The target is a MaoC-like domain-containing protein.

Target sequence: MGISYEDLEVGSRTEVGKHRFTADEIVTFAQAYDPQPFHVDAQAAKSSMFGGLVASGWHTCSVFMGMLVRGVLQGSTSMGSPGIEEIRWIKPVRAGDTITMYNKILDKRLSESKPDRGIVTTEWEGVDEQGETVITVRSKVIFGLRSPQVRA

Starting binder sequence: SFVMTAKEFRAQMLSMAESLLRRYEERRRNRDGDSPEDEEIDRTLYETAQENLALAEFFGGEDSELWKALD

Folding the sequences together gives this model.
Amino acid sequence: MGISYEDLEVGSRTEVGKHRFTADEIVTFAQAYDPQPFHVDAQAAKSSMFGGLVASGWHTCSVFMGMLVRGVLQGSTSMGSPGIEEIRWIKPVRAGDTITMYNKILDKRLSESKPDRGIVTTEWEGVDEQGETVITVRSKVIFGLRSPQVRA
Amino acid sequence: SFVMTAKEFRAQMLSMAESLLRRYEERRRNRDGDSPEDEEIDRTLYETAQENLALAEFFGGEDSELWKALD
């Protein structure tokens, strides 16, 4: 049975998935969309402020959000999101890094006007193998209720 | 309250998917066969583009019925 509003616990932090960023995929993505020297050329990257090849922030975001779709949203009662409240690229993602995604439930509330749904405030957190946060995304997601609310 | 609305984030995801798919198609048109490296590059382009398209679907733009839940 998929995730519904009632299954979400405020304060929880749940592992969603992991992704290893290889040098080849970093270069491949960046050549197509974000071809800055330190994303596409290992030698140029060594001379840069990063000291080595790093993933485009948009590549990190794309992969990170893809894990969310596959790990949380598919099969759930999710109805979508009105937007992104905050994206923070906190730490570079380097070739060879494995990033673990966590889904954090910050708040939830029932809709007053629509008895079949609630609004969930989430923070999606990517963490490297050293336990340091590399990206956070805060958003609202609308989830349906398994048992719609009834007015008293 | 949003740094990116659903419409803006959707547009970003579609732009990225378009660029990835364009490169995917160009690479396949311009060679006679596939090496293991070509297959890996093509898979990265295609699968990442599909993830972006799925995200664009999830952020379906401004829908007055959906946003009424934010009242």

All structures and binding outcomes here come from computation, not from measurement.

## Variant 1

Problem: Label F9W+E65L a predicted gain, loss or neutral change in binding relative to the reference (the best design so far, initially the starting binder).

Solution: A loss. In the reference, binder Phe9 in helix 1 rests against target Cys61, Met65 and Ile84, while binder Glu65 in helix 3 forms a salt bridge with target Lys114. The variant cannot be placed reliably. Tryptophan may crowd the site and leucine cannot pair with lysine, so either could be responsible.

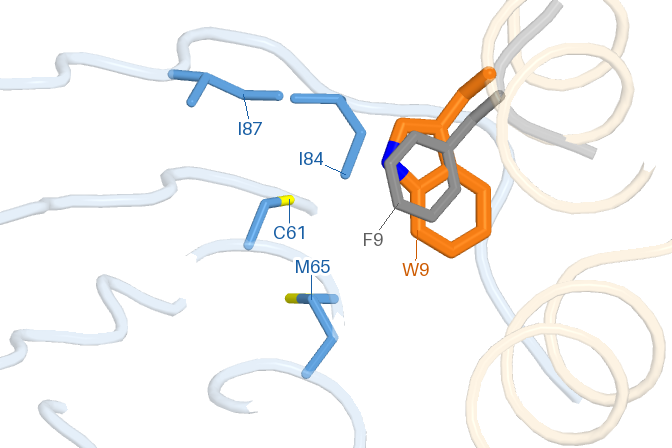
F9W, overlaid on the earlier design's pose near target Cys61, Met65, Ile84 and Ile87, with the old side chain gray, the new one orange and target residues blue. The close-ups each come from a single predicted structure, whose polar contacts are dashed; only those that persist from model to model count as bonds in the text.

## Variant 2

Problem: How does Q12M+F58Y compare with the reference in predicted affinity?

Solution: It falls short. Binder Gln12 hydrogen-bonds to target Tyr33, and binder Phe58 in helix 2 lies among target Leu73, Gly80, Ser81 and Val141. The variant's position is uncertain, but methionine plausibly forfeits that bond, and tyrosine may push a hydroxyl into largely nonpolar surroundings.

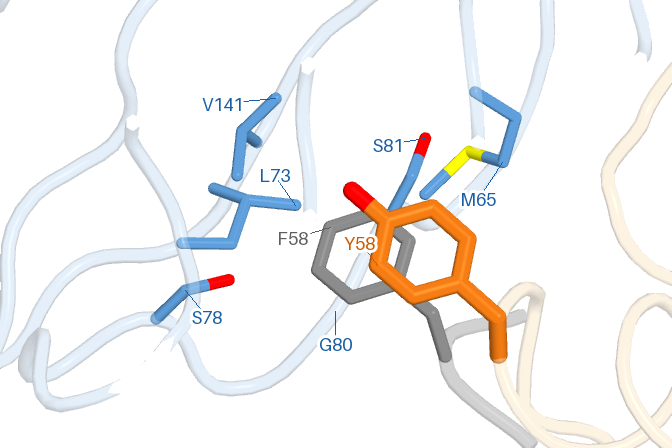
F58Y near target Met65, Leu73, Ser81 and Val141.

## Variant 3

Problem: E51F+L55I would impair predicted recognition of the target. True?

Solution: True. In helix 2, binder Glu51 touches target Gly66 and pairs with Arg70, while binder Leu55 meets target Met65 and Val69. No dependable arrangement emerges for the variant. Losing the charge could matter, as could putting a side chain that branches near the backbone into a helix.

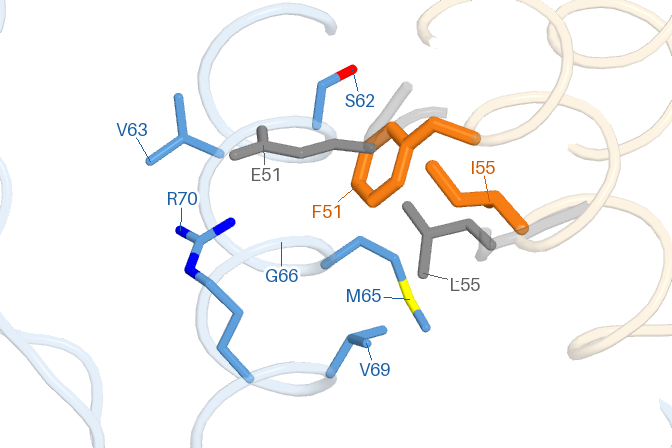
E51F and L55I near target Met65, Gly66, Val69 and Arg70.

## Variant 4

Problem: Is E51I harmful or helpful to the modelled complex?

Solution: Harmful. This mutation alone leaves the binder without a reliable placement. Isoleucine cannot reproduce the salt bridge from binder Glu51 to target Arg70, which suggests that this spot suits an acid better than a hydrophobic group.

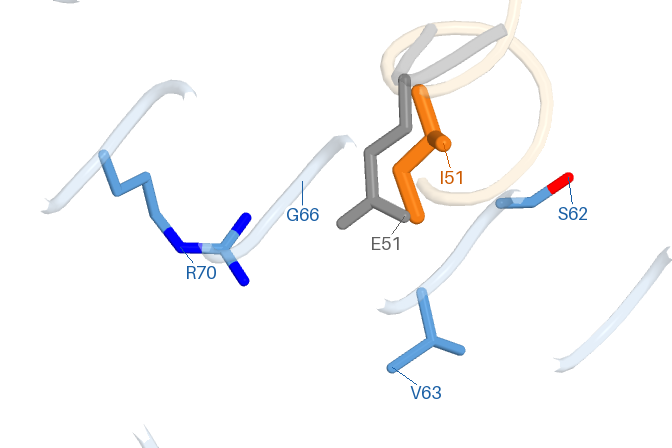
E51I near target Ser62, Val63, Gly66 and Arg70.

## Variant 5

Problem: Could you say whether E51D is favourable for predicted binding?

Solution: Yes, favourable, and it becomes the reference. Binder Asp51 keeps both the contact with target Gly66 and the salt bridge to Arg70, so the contacts do not explain the gain. Perhaps the shorter acid gives up less flexibility on binding.

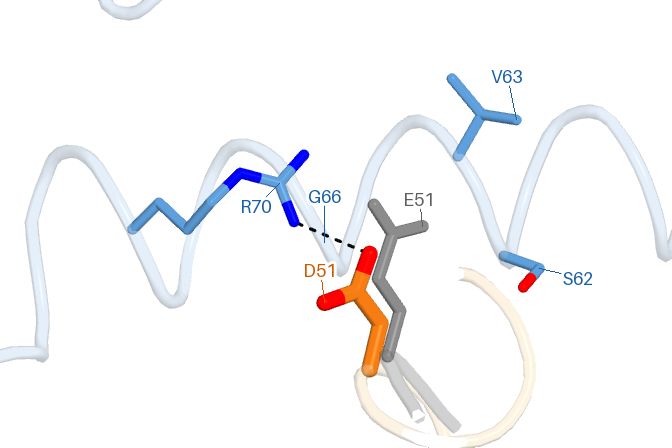
E51D near target Ser62, Val63, Gly66 and Arg70.

## Variant 6

Problem: Is F2I+A69S predicted to out-bind the reference?

Solution: Yes, and both mutations carry forward. In the binder's strand, Phe2 only grazes target Glu85, whereas Ile2 nestles against Trp58 and Trp89 and makes a backbone hydrogen bond with Ile87. Binder residue 69 touches the target lightly before and after, and binder Met16 loses target Phe29. Isoleucine suits strands, so better strand pairing is a plausible cause, though neither mutation is tested alone.

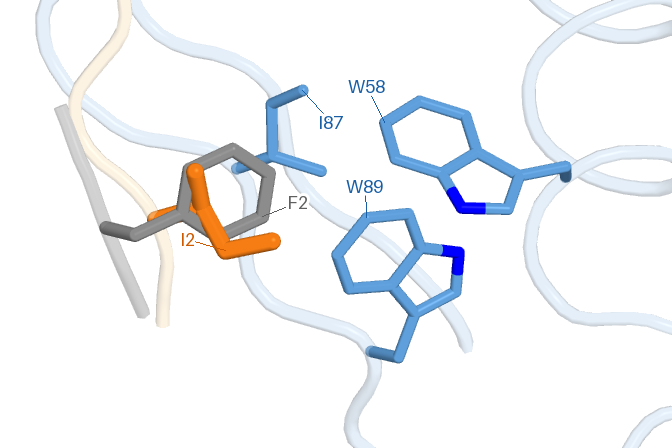
F2I near target Trp58, Ile87 and Trp89.

## Variant 7

Problem: Label M13S+N52K a predicted gain, loss or neutral change in binding.

Solution: A large loss. Binder Met13 leans on target Trp58, and binder Asn52 hydrogen-bonds to target Ser62. The variant has no trustworthy placement. Serine probably leaves the tryptophan less covered, and lysine may be too long for asparagine's close polar contact.

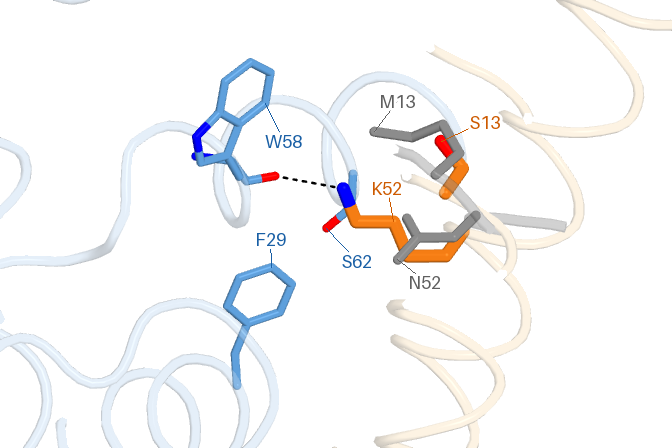
N52K and M13S near target Phe29, Trp58 and Ser62.

## Variant 8

Problem: Where does F59V+L66Y stand against the reference in predicted affinity?

Solution: Far below it. Binder Phe59 covers target Met65, Ser81, Gly83 and Ile84, while binder Leu66 in helix 3 meets target Met79 and Ile142. With the variant's position unresolved, one can only infer that valine leaves a gap, tyrosine crowds its neighbours, or both.

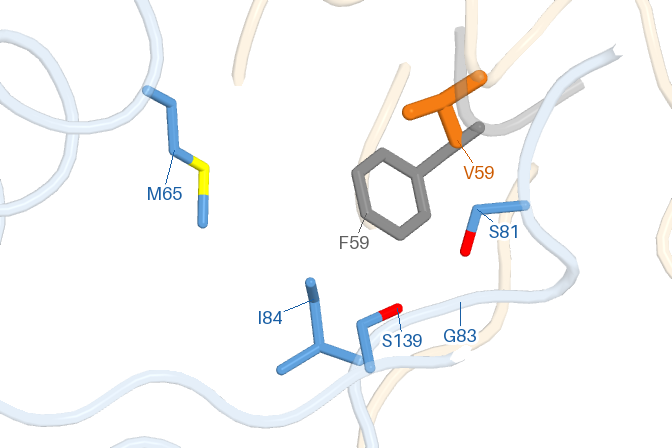
F59V near target Met65, Ser81, Gly83 and Ile84.

## Variant 9

Problem: I2V+L70Y would impair predicted recognition of the target. True?

Solution: True. Binder Val2 keeps the bond to target Ile87 and the contact with Trp89, but no longer reaches Trp58. Binder Tyr70 retains leucine's backbone bond to target Arg109, trading Ile119 and Ile142 for Pro82, Lys140 and a hydrogen bond to Glu85. The new contacts apparently do not repay the hydrophobic ones lost across the two sites.

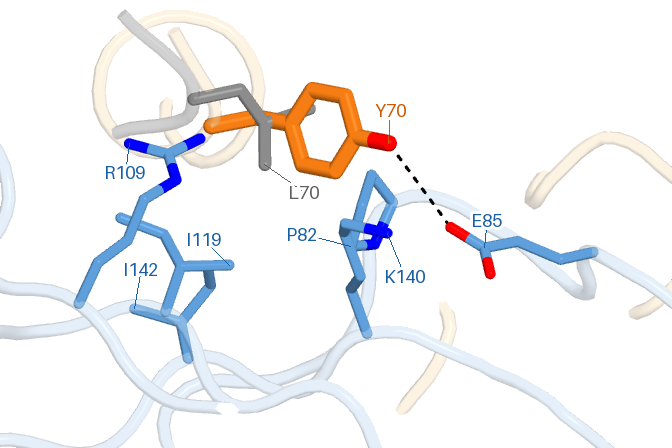
L70Y near target Pro82, Glu85, Arg109, Ile119, Lys140 and Ile142.

## Variant 10

Problem: Does L45W+L55V harm or help the modelled complex?

Solution: It harms it. Binder Trp45 meets only target Thr28, as leucine did, and binder Val55 keeps target Met65 but loses Val69. Elsewhere, binder Phe9 gains target Cys61 and binder Ile41 leaves Thr28. The added bulk finds no new partner, while valine may be too small and is less comfortable in a helix.

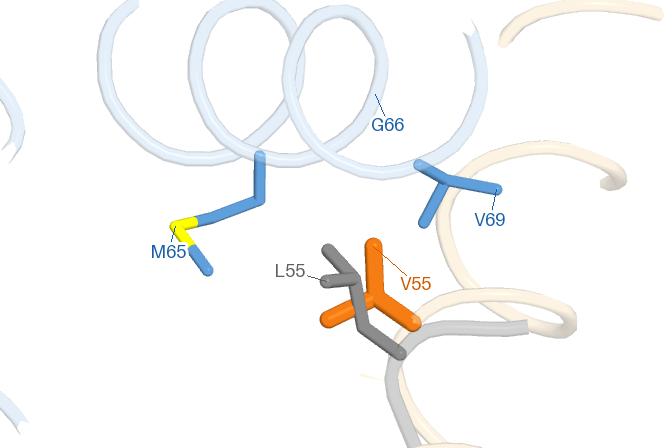
L55V near target Met65, Gly66 and Val69.

## Variant 11

Problem: Is L66E+L70F a favourable change for predicted binding?

Solution: It is roughly neutral, so the reference stays. Binder Glu66 gives up leucine's hold on target Met79 and Ile142, merely brushing Lys114, Arg117 and Ile142. Binder Phe70 loses Ile142 and the backbone bond to target Arg109 but lies against Arg109, Ser111, Gly118 and Ile119. Binder Thr44 gains target Thr28, and binder Phe58 loses its backbone bond to target Ser81. These shifts may cancel.

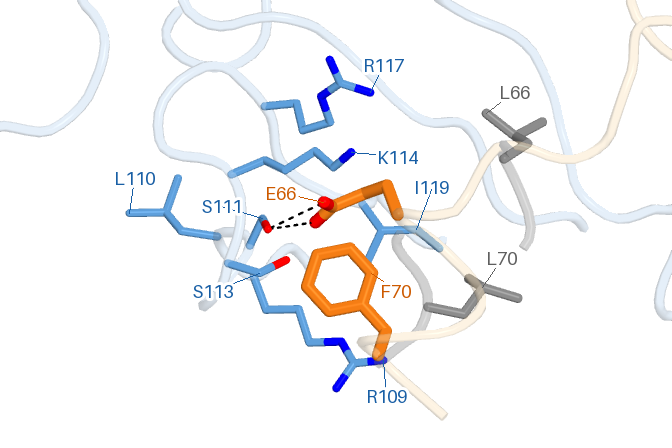
L70F and L66E near target Arg109, Ser111, Lys114, Arg117 and Ile119.

## Variant 12

Problem: Can S1R+F58N out-bind the reference in the prediction?

Solution: No, it falls far short. Binder Ser1 sits beside target Glu86 and Arg88, and binder Phe58 occupies the site around target Leu73 and Val141. The variant cannot be positioned with confidence. Small, polar asparagine probably fills that site poorly, though the new arginine might also repel Arg88.

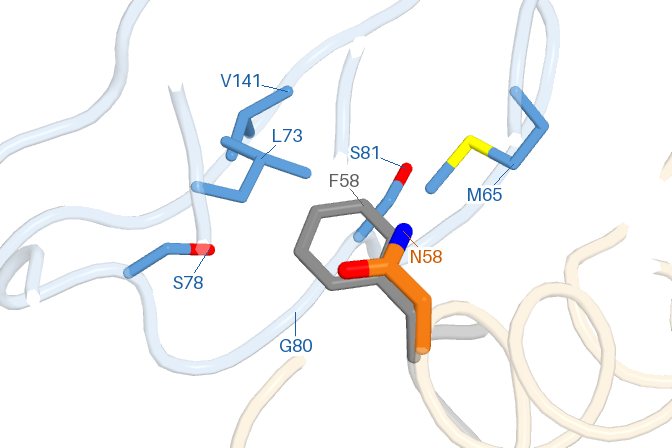
F58N near target Met65, Leu73, Ser81 and Val141.

## Variant 13

Problem: Is L20V+L70W a gain, a loss or neutral for predicted binding?

Solution: A large loss. Binder Leu20 in helix 1 touches target Phe29, and binder Leu70 touches target Ile119 and Ile142. No reliable complex emerges. Valine may fail to reach Phe29, or tryptophan may exceed the room at position 70, although phenylalanine was tolerated there alongside L66E.

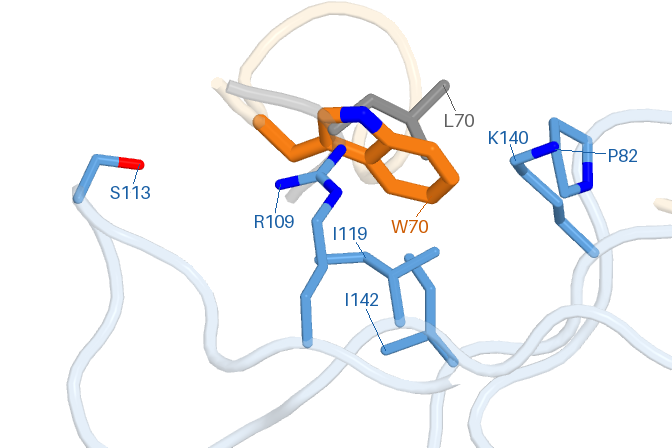
L70W near target Pro82, Arg109, Ile119 and Ile142.

## Variant 14

Problem: How does the predicted affinity of T48L+L55W compare with that of the reference?

Solution: The variant outperforms the reference and replaces it. Binder Leu48 keeps threonine's contact with target Phe29 and adds His59. Binder Trp55 leaves target Val69, keeps Met65, reaches Phe64 and Trp124, and hydrogen-bonds to the backbone of Cys61. A large ring with a hydrogen-bond donor seems well matched to this site, though the two mutations' effects cannot be separated.

Binder helix 1 also gains contacts with target Phe29, Gln31 and Ala32. Binder Ile41 and Phe59 lose target Thr28 and Met65 respectively, and binder Asp51 loses its salt bridge to target Arg70, which thus appears dispensable in this setting.

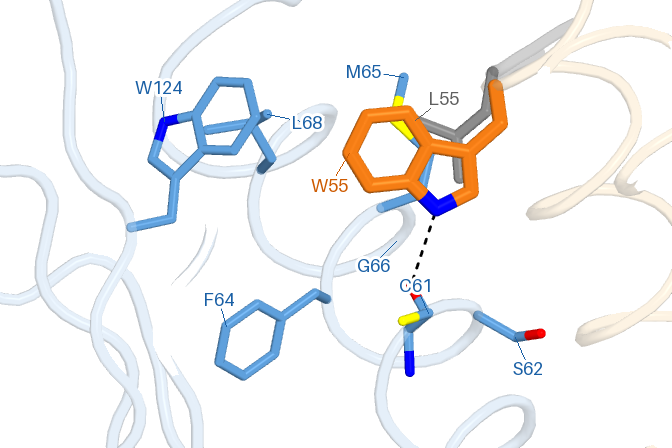
L55W near target Cys61, Phe64, Met65 and Trp124.

## Variant 15

Problem: D71R would impair predicted recognition of the target. True?

Solution: Not true; it stays about steady, and the reference is retained. At the binder's end, Asp71 hydrogen-bonds to target Ser113, whereas Arg71 bonds backbone to backbone with Glu112 and Ser113. Binder Ser69 also settles against target Arg117. Backbone bonds need no particular side chain, which may explain why reversing the charge matters little.

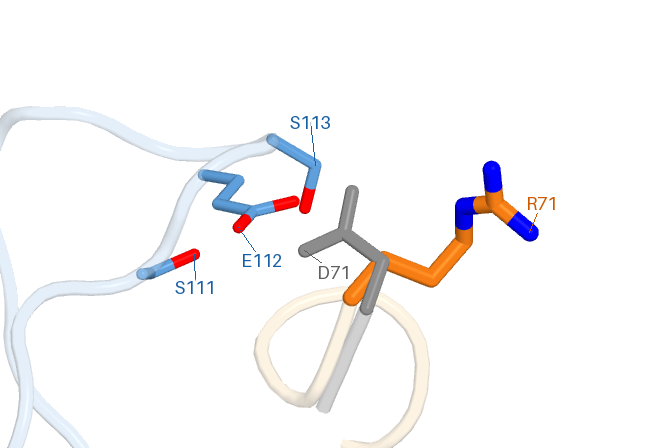
D71R near target Ser111, Glu112 and Ser113.

## Variant 16

Problem: Is F58M+S69N harmful or helpful to the modelled complex?

Solution: Harmful. Binder Met58 keeps target Ser81, Trp124 and Val141 but loses Met65, Leu73 and Gly80. Binder Asn69 exchanges serine's hydrogen bond to target Arg117 and contact with Ile142 for Ser113 and Lys114. Other contacts shift both ways, with binder Trp67 and Leu70 picking up Ile142. Losing the broad ring at 58 is a plausible cause, but it is not isolated.

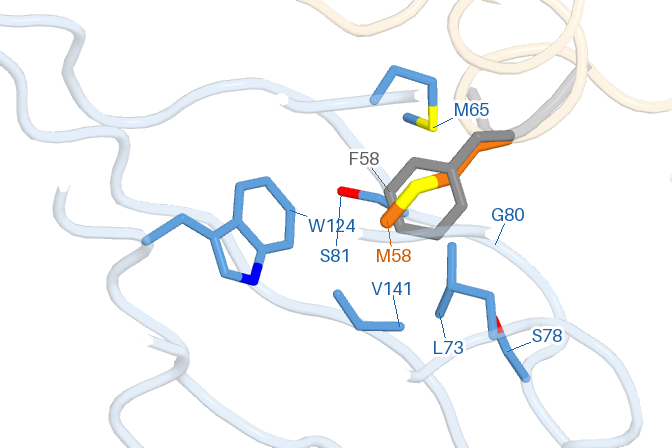
F58M near target Met65, Leu73, Gly80, Ser81, Trp124 and Val141.

## Variant 17

Problem: Would you call S69D favourable for predicted binding?

Solution: It is about neutral and is not kept. Binder Asp69 leaves target Arg117 and Ile142, touches Ile119, and hydrogen-bonds to Arg109, Ser111 and Ser113. Binder Lys68 loses its own bond to Ser113, while binder Ser1 and Ala6 gain bonds to target Arg88 and Pro82. One polar network seems to replace another of similar worth.

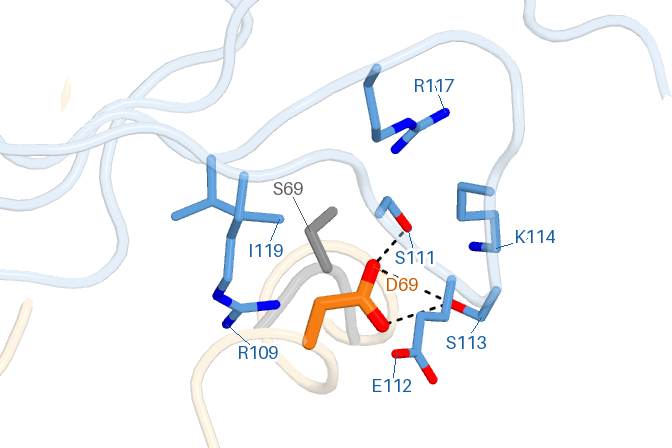
S69D near target Arg109, Ser111, Ser113, Arg117 and Ile119.

## Variant 18

Problem: Is M16I+D71R expected to out-bind the reference?

Solution: Yes, and it becomes the reference. Binder Ile16 touches the same target residues as methionine: Phe29, Tyr33 and Trp58. Binder Arg71 trades aspartate's bonds with target Ser113 for a backbone bond to Glu112, and binder Leu20 loses target Ala32. Since D71R alone was neutral, M16I probably drives the gain, alone or in combination. The contacts do not show why, though a stiffer side chain may sit better among these rings.

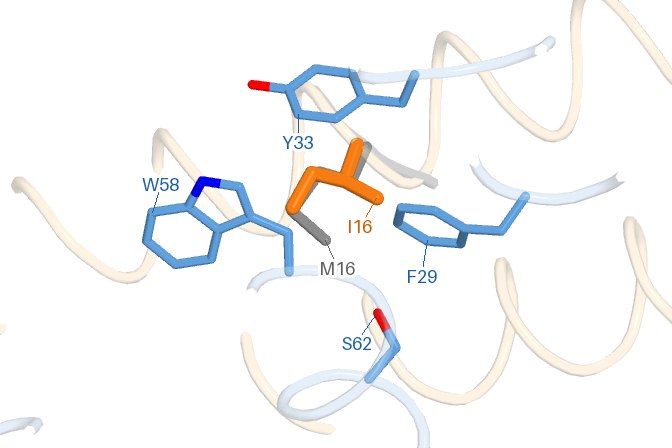
M16I near target Phe29, Tyr33 and Trp58.

## What the target favours

The best design overall carries F2I+M16I+T48L+E51D+L55W+A69S+D71R. It is predicted to bind far better than the starting binder, with a confidently modelled interface.

Final binder sequence: SIVMTAKEFRAQMLSIAESLLRRYEERRRNRDGDSPEDEEIDRTLYELAQDNLAWAEFFGGEDSELWKSLR

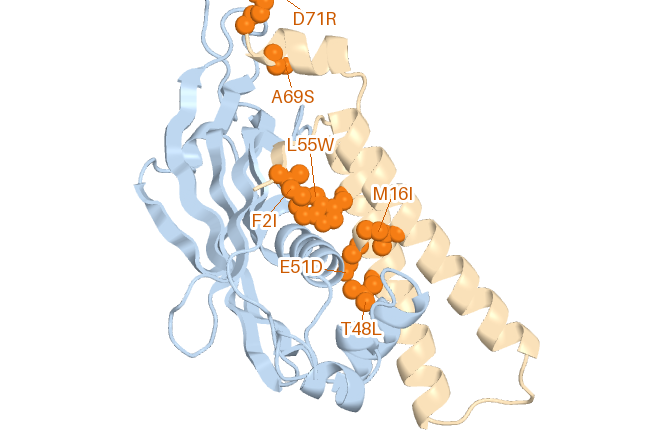
The final complex, with the target pale blue, the binder pale orange and side chains that differ from the start as orange spheres.

The predictions favour a binder strand that pairs with the target backbone at Ile84 and Ile87, with isoleucine at binder position 2 beside target Trp89. Around target Phe29, Tyr33 and Trp58, they favour hydrophobic cover from binder Met13, Ile16, Leu20 and Leu48. Binder Gln12 and Asn52 supply hydrogen bonds to target Tyr33 and Ser62, and a short acid is preferred at binder position 51.

The central surface, around target Met65, Ile84, Trp124 and Val141, appears to want aromatic rings: tryptophan at binder position 55 and phenylalanine at 9, 58 and 59. Near the target's loop from Ser111 to Lys114 there is more freedom, with serine or aspartate tolerated at binder position 69 and either charge at 71.

The predictions argue against isoleucine at binder position 51. More tentatively, because these mutations came in pairs, they discourage shrinking the hydrophobic residues at 2, 13, 20, 55 and 59, replacing Phe58, or putting tryptophan at 9 or 70. Bulk seems to pay only where the target has room and partners for it.